# Editing a minibinder against arsenate reductase

The target is arsenate reductase from a Myxococcales bacterium.

Target sequence: MTAPIRFIWKKSCDTCRRYKKQLDAWGVEYISREINADPLEASEIDALIGSRPVKPFLNTRNVVYRDRKLSANPPSKADAVALIAEANNLLKRPILIVDGDYVIGNDLPTAQDLLAK

Starting binder: SQQRLREIEAELRELEALHAVFLATRDRIDAFERRFPELGRSREFKRGAKANDAEQERIDNRIYLLRLERRAL

Folding the sequences together gives this model.
């Protein structure tokens, strides 16, 4: 049995809603996590990032990214986890996870290719 | 510093309650669009739905900035 496909999204985000509609139209079975209603905790964010680079997970358009000058002062994993736990808007979304392969952000072509495997 | 902390906590309580209201409103918008797709495509409805999403984003960012300020006190 393969691991379930996971989809992390924010329903107030139009891009996330269009992405979700496309997944549903493709008939994809997945477990969704809607982070407005059910925010990610620090331990979940820590596990989500794992040993991967932090930068791809950061929403560079978020006001916190600019306020904390994270471009000039890249956070450690521990700091990034703490910041995202305080404000899930700092997490780039949507995120699709298929058997350990991550599609971060609005990249439906990559998602389609990954799901076709 | 003690007074500022109390101000931050009070504003956070109000913003978190508003966050719940706008989130519930998003659910109602989605349900309405499913039931009445032609009305859901109207410019007036889309404008209102977009305004709700924009307010939710503003509230989330304000909550976060206040949490950061609190942590620095």
């Amino acid at each position: 049995m393969t691991a379930p496909i996971r989809f992390i999204w924010k329903k107030s985000c139009d891009t996330c809603r269009r992405y979700k509609k496309q997944l549903d139209a493709w008939g994809v079975e997945y477990i969704s996590r809607e982070i407005n209603a059910d925010p990610l905790e620090a331990s979940e964010i820590d596990a989500l990032i794992g040993s991967r680079p932090v930068k791809p997970f950061l929403n560079t358009r978020n006001v916190v990214y600019r306020d904390r000058k994270l471009s000039a002062n890249p956070p450690s994993k521990a700091d990034a986890v703490a910041l995202i736990a305080e404000a899930n808007n700092l997490l780039k979304r949507p995120i699709l996870i298929v058997d350990g392969d991550y599609v971060i952000g609005n990249d439906l072509p990559t998602a389609q290719d990954l799901l076709a495997k | 510093s003690q007074q500022r902390l109390r101000e931050i906590e009070a504003e956070l309580r109000e913003l978190e309650a508003l966050h719940a209201v706008f989130l519930a409103t998003r659910d109602r918008i989605d349900a309405f669009e499913r039931r009445f797709p032609e009305l859901g495509r109207s410019r007036e409805f889309k404008r209102g739905a977009k305004a709700n999403d924009a307010e939710q984003e503003r509230i989330d960012n304000r909550i976060y900035l206040l949490r950061l300020e609190r942590r620095a006190l």

All structures and binding effects described here come from computer predictions rather than measurements.

## Y64R

Binder Y64, on helix 3, rests against the target's V64, E86 and A87. What happens if arginine replaces it?

The edit is predicted to be harmful, so the starting design remains the parent, the best design so far and the base for the next edit. The variant has no reliable placement on the target. Although arginine might pair with target E86, a long, positive side chain seems a poor fit here.

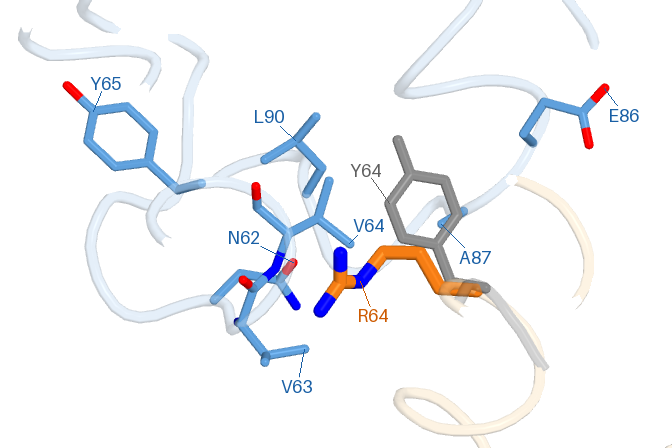
Y64R is overlaid on the parent's pose near target V64, E86 and A87, with the old side chain gray, the new one orange and target residues blue. Throughout, dashed lines are the polar contacts of just the one model drawn; the text goes by what most predictions agree on, which may be fewer bonds.

## E38A

Binder E38 lies on helix 2 and makes no lasting contact with the target. Does trimming it to alanine matter?

Predicted affinity is essentially unchanged, and the parent stays. Alanine makes no lasting contact either, which probably explains the indifference.

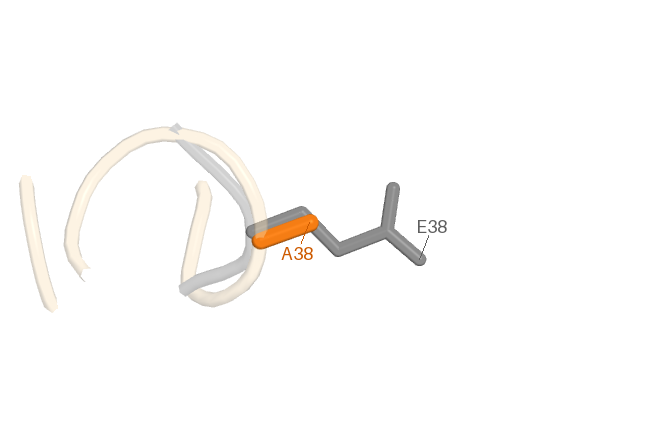
E38A is shown with no target residue near enough to draw.

## N61H + Y64F

On binder helix 3, N61 hydrogen-bonds to target N62 and N89 and touches V63, while Y64 lies against target V64, E86 and A87. How do histidine and phenylalanine fare in their places?

The variant scores below the parent and is dropped. Its position on the target is uncertain. Histidine may not reproduce asparagine's hydrogen bonds, and phenylalanine keeps tyrosine's bulk without its hydroxyl, but either edit could be responsible.

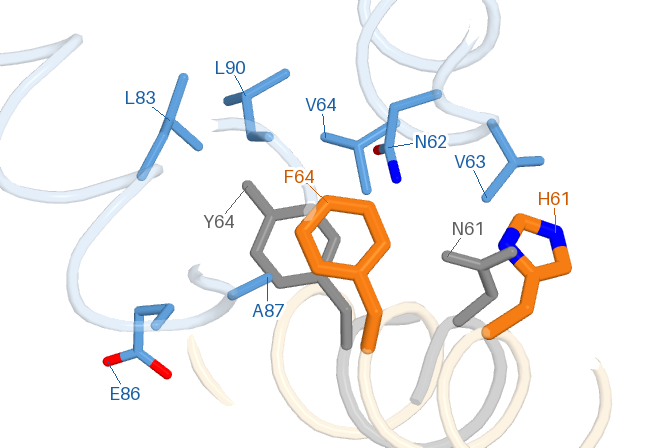
N61H + Y64F is superimposed on the parent's pose beside target N62, V63, V64, E86 and A87.

## H19S + D53H

Binder H19, on helix 1, only grazes target N36. Binder D53, on helix 3, touches target S12 and forms a salt bridge with R17. What follows from changing both?

Predicted affinity falls, and the parent is kept. No dependable pose emerges. Putting a bulkier, mostly neutral ring beside target R17 is a plausible cause, though H19S may contribute.

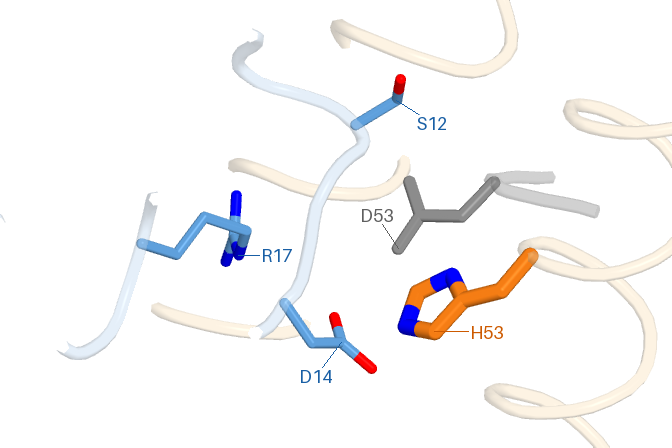
D53H appears with target S12, D14 and R17.

## L23E + D27G

On binder helix 1, L23 sits against target N36 and A37, and D27 pairs with target K11. Can glutamate and glycine stand in for them?

The pair is predicted to be harmful and is not carried forward. The model cannot settle on a binding position. Glycine offers the lysine no partner and tends to destabilize helices, while glutamate replaces a nonpolar contact with a charge. Either could explain the loss.

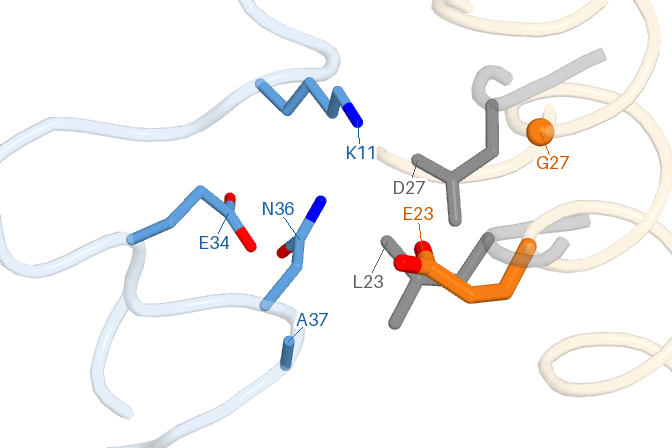
L23E + D27G is drawn near target K11, E34, N36 and A37.

## Y64D

The ring of binder Y64 contacts target V64, E86 and A87. What does a short, acidic aspartate do there?

Predicted affinity rises sharply, and this variant becomes the parent. Binder D64 still touches target A87 and now hydrogen-bonds to N89. Nearby, binder L68 trades its contact with target R68 for one with E86, and binder E57 loses its links to target N89 and R93. A smaller side chain may let helix 3 seat more comfortably, with aspartate also accepting a hydrogen bond from the target.

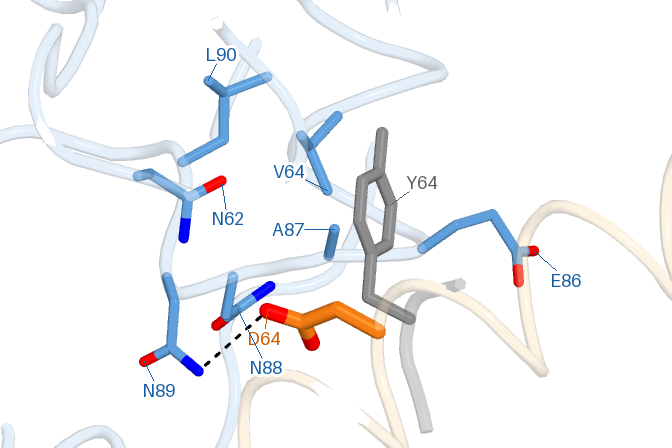
Y64D is shown among target N62, V64, E86, A87 and N89.

## D30Y + D64L

Binder D30, on helix 1, just brushes target K11 and R17, while binder D64 contacts target A87 and N89. What if both acids give way to larger, uncharged residues?

The variant scores about level with the parent, which stays. The binder shifts: its L64 lies against target V64, L83 and E86, and its Y30 hydrogen-bonds to target E34 and touches A37. Binder H19 and L23 lose target N36, whose backbone now bonds to binder R26. New contacts seem to offset the lost ones, suggesting that an acid at position 64 is not the only workable choice.

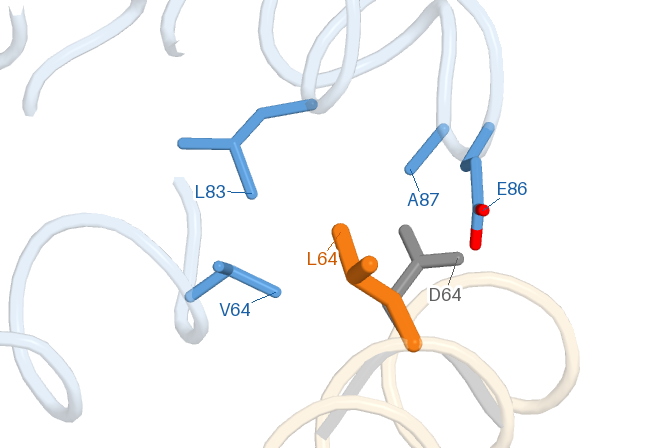
D64L is seen beside target V64, L83, E86 and A87, with the parent overlaid on the new pose.

## R26I + D60Y

Binder R26, on helix 1, leans on target K11 and R17, close to the positive charge of R17. Binder D60, on helix 3, forms a salt bridge with target K10. How does removing both binder charges play out?

Together the edits are predicted to be harmless but bring no gain, so the parent stands. Binder I26 touches target K11 and S12, and binder Y60 rests on target N89. The bridge to K10 is gone, but binder E57 regains one with target R93. That, along with relief of repulsion near R17, may balance the loss.

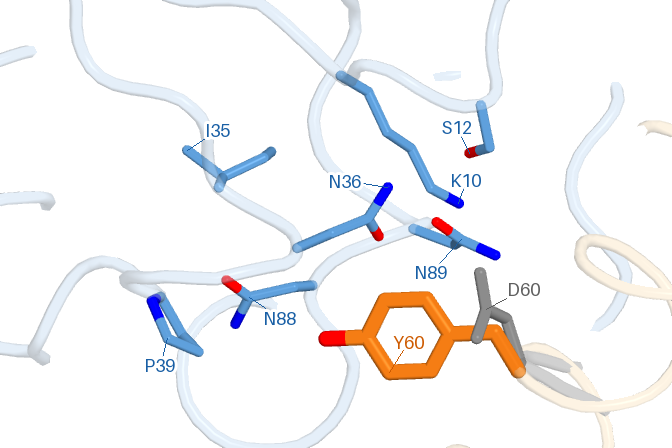
D60Y is pictured with target K10, S12, N36 and N89.

## L23K

In the parent, binder L23 nestles against target K11, N36 and A37. What is the effect of lysine here?

Predicted affinity drops, and the edit is set aside. Of those target residues, binder K23 touches only A37. Binder H19 loses its hydrogen bond to the backbone of target N36, although binder D30 gains a salt bridge with target K11. In this setting, lysine may fit less snugly than leucine and be disfavored by the nearby positive K11.

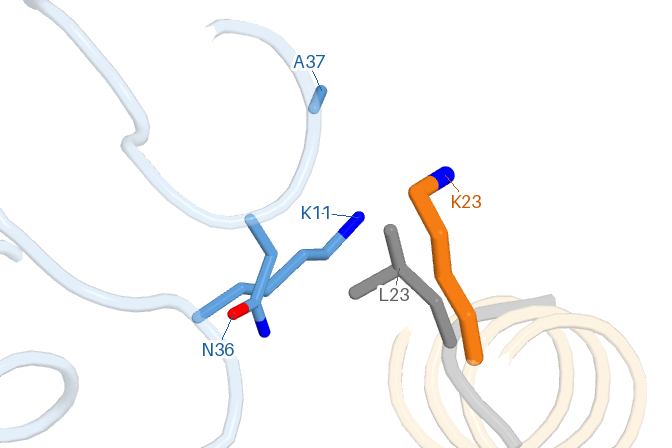
L23K is displayed next to target K11, N36 and A37.

## D27W

Binder D27 forms a salt bridge with target K11. How does tryptophan compare?

It scores below the parent and is discarded. Binder W27 lies against target K11, the salt bridge passes to binder D30, and binder H19 loses its bond to the target N36 backbone. A large ring appears to be a poor substitute for a polar partner to this lysine.

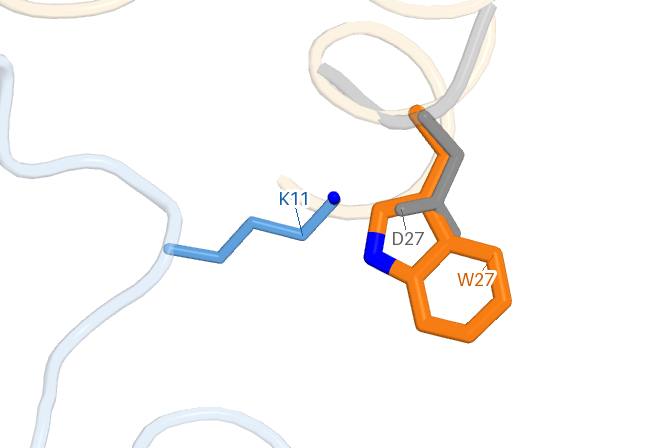
D27W is shown alongside target K11.

## L23F + D27S

Binder L23 touches target K11, N36 and A37, and binder D27 pairs with that same K11. What do phenylalanine and serine make of this patch?

Predicted affinity holds steady, and the parent is retained. Binder F23 contacts target K11 and E34, while binder S27 hydrogen-bonds to K11. With the ring alongside, a neutral hydrogen bond may be enough for the lysine. Binder H19 again loses its bond to target N36, so that loss need not be costly.

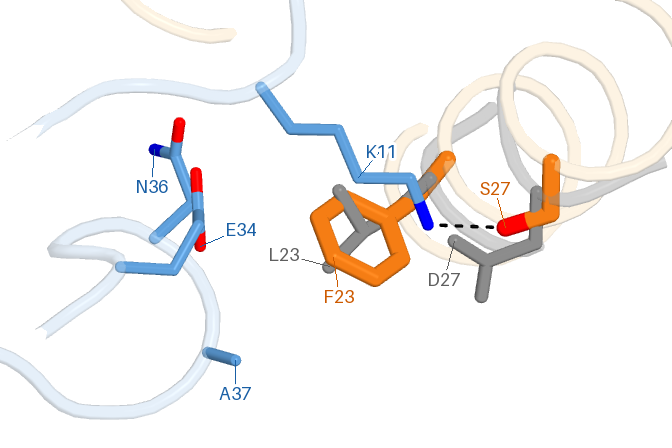
L23F + D27S appears with target K11, E34, N36 and A37.

## D60E + L68V

On binder helix 3, D60 pairs with target K10, and L68 sits against target V64, L83 and E86. What comes of lengthening the first and shortening the second?

The combination is predicted to be helpful and becomes the new parent. Binder E60 keeps the bridge to target K10 and adds hydrogen bonds to N36 and N89. Binder V68 contacts target V64, R68 and L83, and binder Q56 gains hydrogen bonds to target S12 and N36. Glutamate's longer reach and valine's compact nonpolar shape could both help, but their effects cannot be separated.

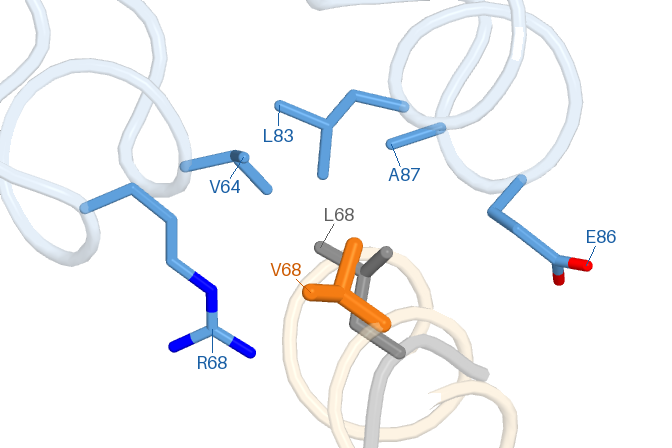
L68V is drawn among target V64, R68, L83, E86 and A87.

## D27E

Binder D27 still pairs with target K11. Does a longer acid change anything?

The edit is predicted to be neutral, so the parent keeps aspartate. Binder E27 preserves the salt bridge and also lies against the lysine, whose flexible side chain can probably accommodate either length.

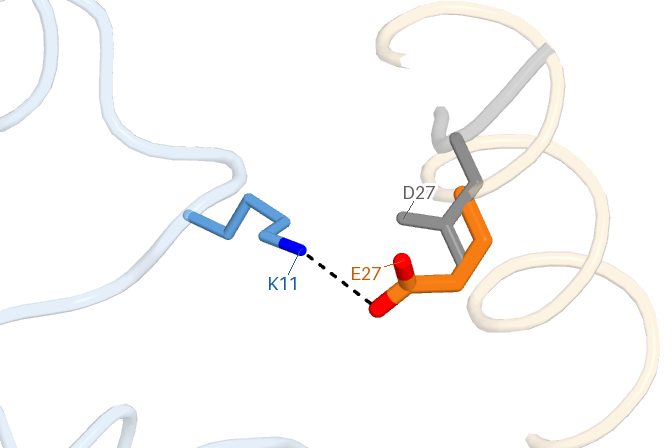
D27E is seen beside target K11.

## D53N

Binder D53 touches target S12 and forms a salt bridge with R17. What happens with asparagine, similar in shape but uncharged?

The variant scores about the same as the parent and is not adopted. Binder N53 hydrogen-bonds to the backbone of target S12, while binder D30 and E33 take up salt bridges with target R17. These other acids seem able to cover for the missing charge.

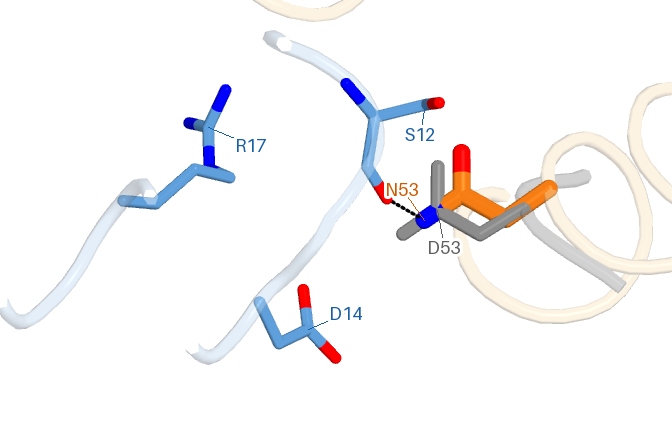
D53N is pictured near target S12, D14 and R17.

## Q56N + V68Q

On binder helix 3, Q56 hydrogen-bonds to target S12 and N36, and V68 contacts target V64, R68 and L83. How does the binder fare with a shorter amide at 56 and a polar residue at 68?

Predicted affinity declines, leaving the parent in place. Binder N56 merely touches target S12, and binder E60 exchanges its hydrogen bonds to target N36 and N89 for one to S12. Binder Q68 keeps target V64 and hydrogen-bonds to R68 but loses L83. Either the disrupted polar network or the reduced nonpolar contact could be to blame.

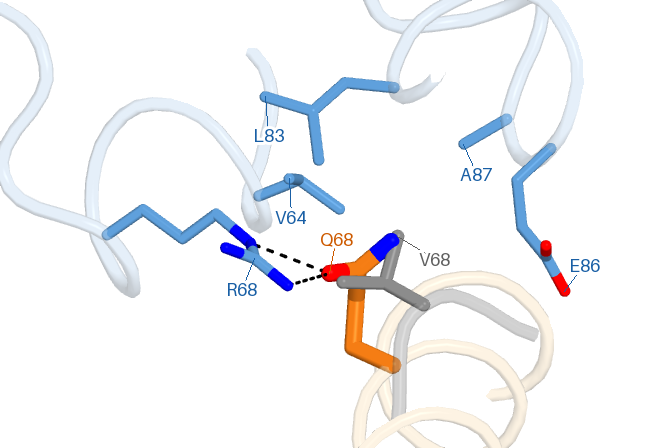
V68Q is displayed with target V64, R68, L83, E86 and A87.

## R26Q + D64H

Binder R26 touches target K11 near the like-charged R17. In the current parent, binder D64 hydrogen-bonds to target N62 and rests on A87. What do glutamine and histidine bring?

The variant scores far below the parent and is rejected. It has no trustworthy pose. Since R26 was replaced earlier without a net cost, suspicion falls on returning a ring to position 64, though this pair does not isolate that edit.

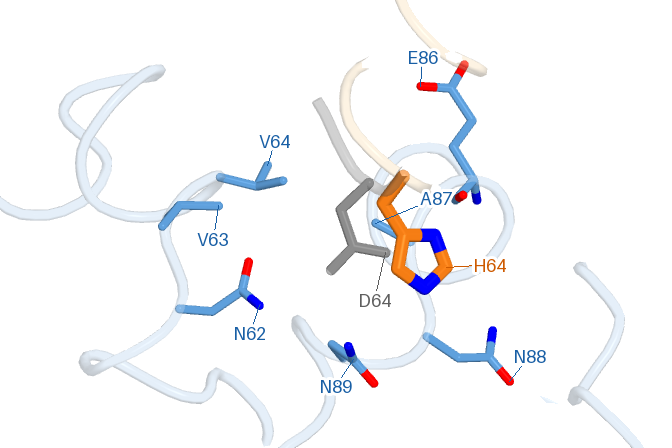
D64H is shown amid target N62, V63, V64, E86, A87 and N89.

## V68R

Binder V68 lies against target V64, R68 and L83, with the acidic D67 and E86 of the target nearby. How does arginine suit these surroundings?

It is predicted to be very harmful, and the parent keeps valine. The new arginine touches target V64 and forms a salt bridge with D67, but it loses L83 and sits close to the target's own R68. Binder L65 also loses contact with target D67. Repulsion and poorer nonpolar packing probably outweigh the new bridge.

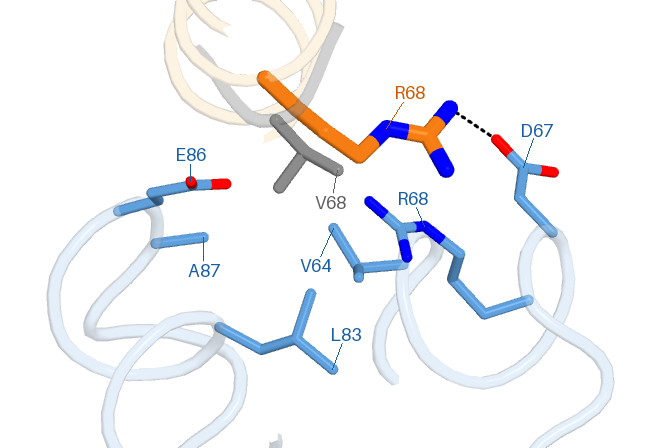
V68R appears among target V64, D67, R68, L83 and E86.

## L23K + D30S

On helix 1 of the current parent, L23 rests on target N36, and D30 only skims target K11 and R17. What happens when lysine and serine enter together?

Predicted affinity rises, and both edits are kept. Binder K23 lies against target N36 and hydrogen-bonds to its backbone, binder S30 hardly reaches target R17, and binder R26 gains contact with target S12.

L23K alone was predicted to be harmful, but that parent lacked D60E + L68V, and its L23 also touched target K11. Those changes, D30S or both may let lysine find the backbone of N36. The gain cannot be assigned to lysine alone.

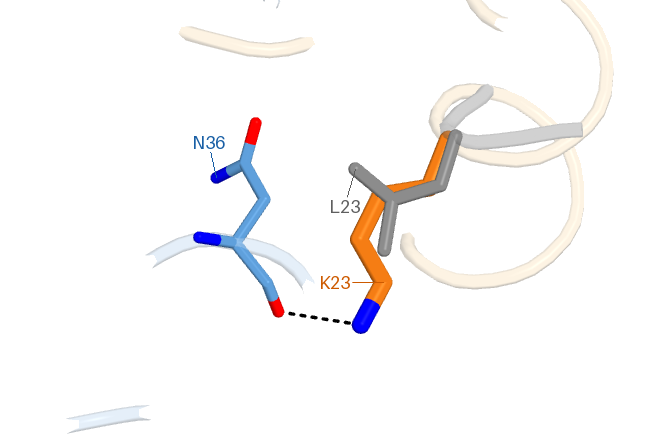
L23K is drawn next to target N36.

## What this target wants from a binder

The best design overall carries L23K + D30S + D60E + Y64D + L68V. It scores far above the starting binder, and its interface is predicted with confidence.

Final binder: SQQRLREIEAELRELEALHAVFKATRDRISAFERRFPELGRSREFKRGAKANDAEQERIENRIDLLRVERRAL

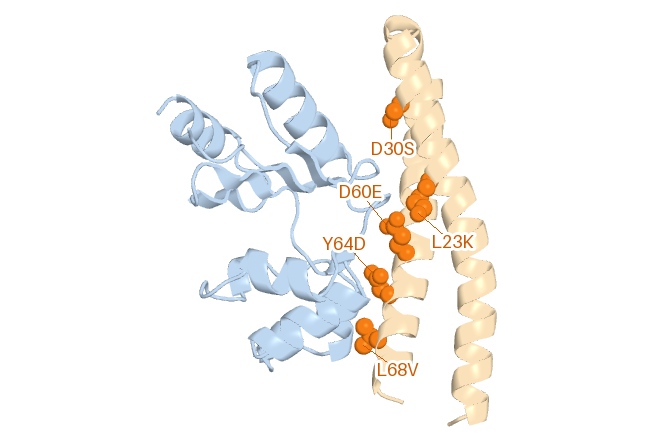
The final complex shows the target in pale blue and the binder in pale orange, with side chains that differ from the start as orange spheres.

The predictions favor a binder whose helix 3 carries most of the interface. The largest gain comes from replacing tyrosine with the short aspartate at position 64, beside target N62 and A87. Leucine is tolerated there alongside D30Y, whereas variants with arginine or a ring fare poorly. Position 68 favors a compact nonpolar residue against target V64 and L83, and binder L65 extends the packing over target V63, V64 and D67.

Earlier on that helix, the favored side chains are polar and long enough to link target residues: binder E60 reaches K10, N36 and N89, and binder Q56 reaches S12 and N36. Binder position 53 accepts aspartate or asparagine near target S12 and R17.

On helix 1, the predictions favor an acid at position 27 to pair with target K11, although serine serves alongside L23F. Position 23 depends on context, with lysine favored only in the final combination.

The edits to avoid, by these predictions, are arginine at binder positions 64 and 68 and tryptophan at 27. Glycine at 27, histidine at 53, 61 or 64, asparagine at 56 and glutamine at 68 are also suspect, though each appears only with another edit.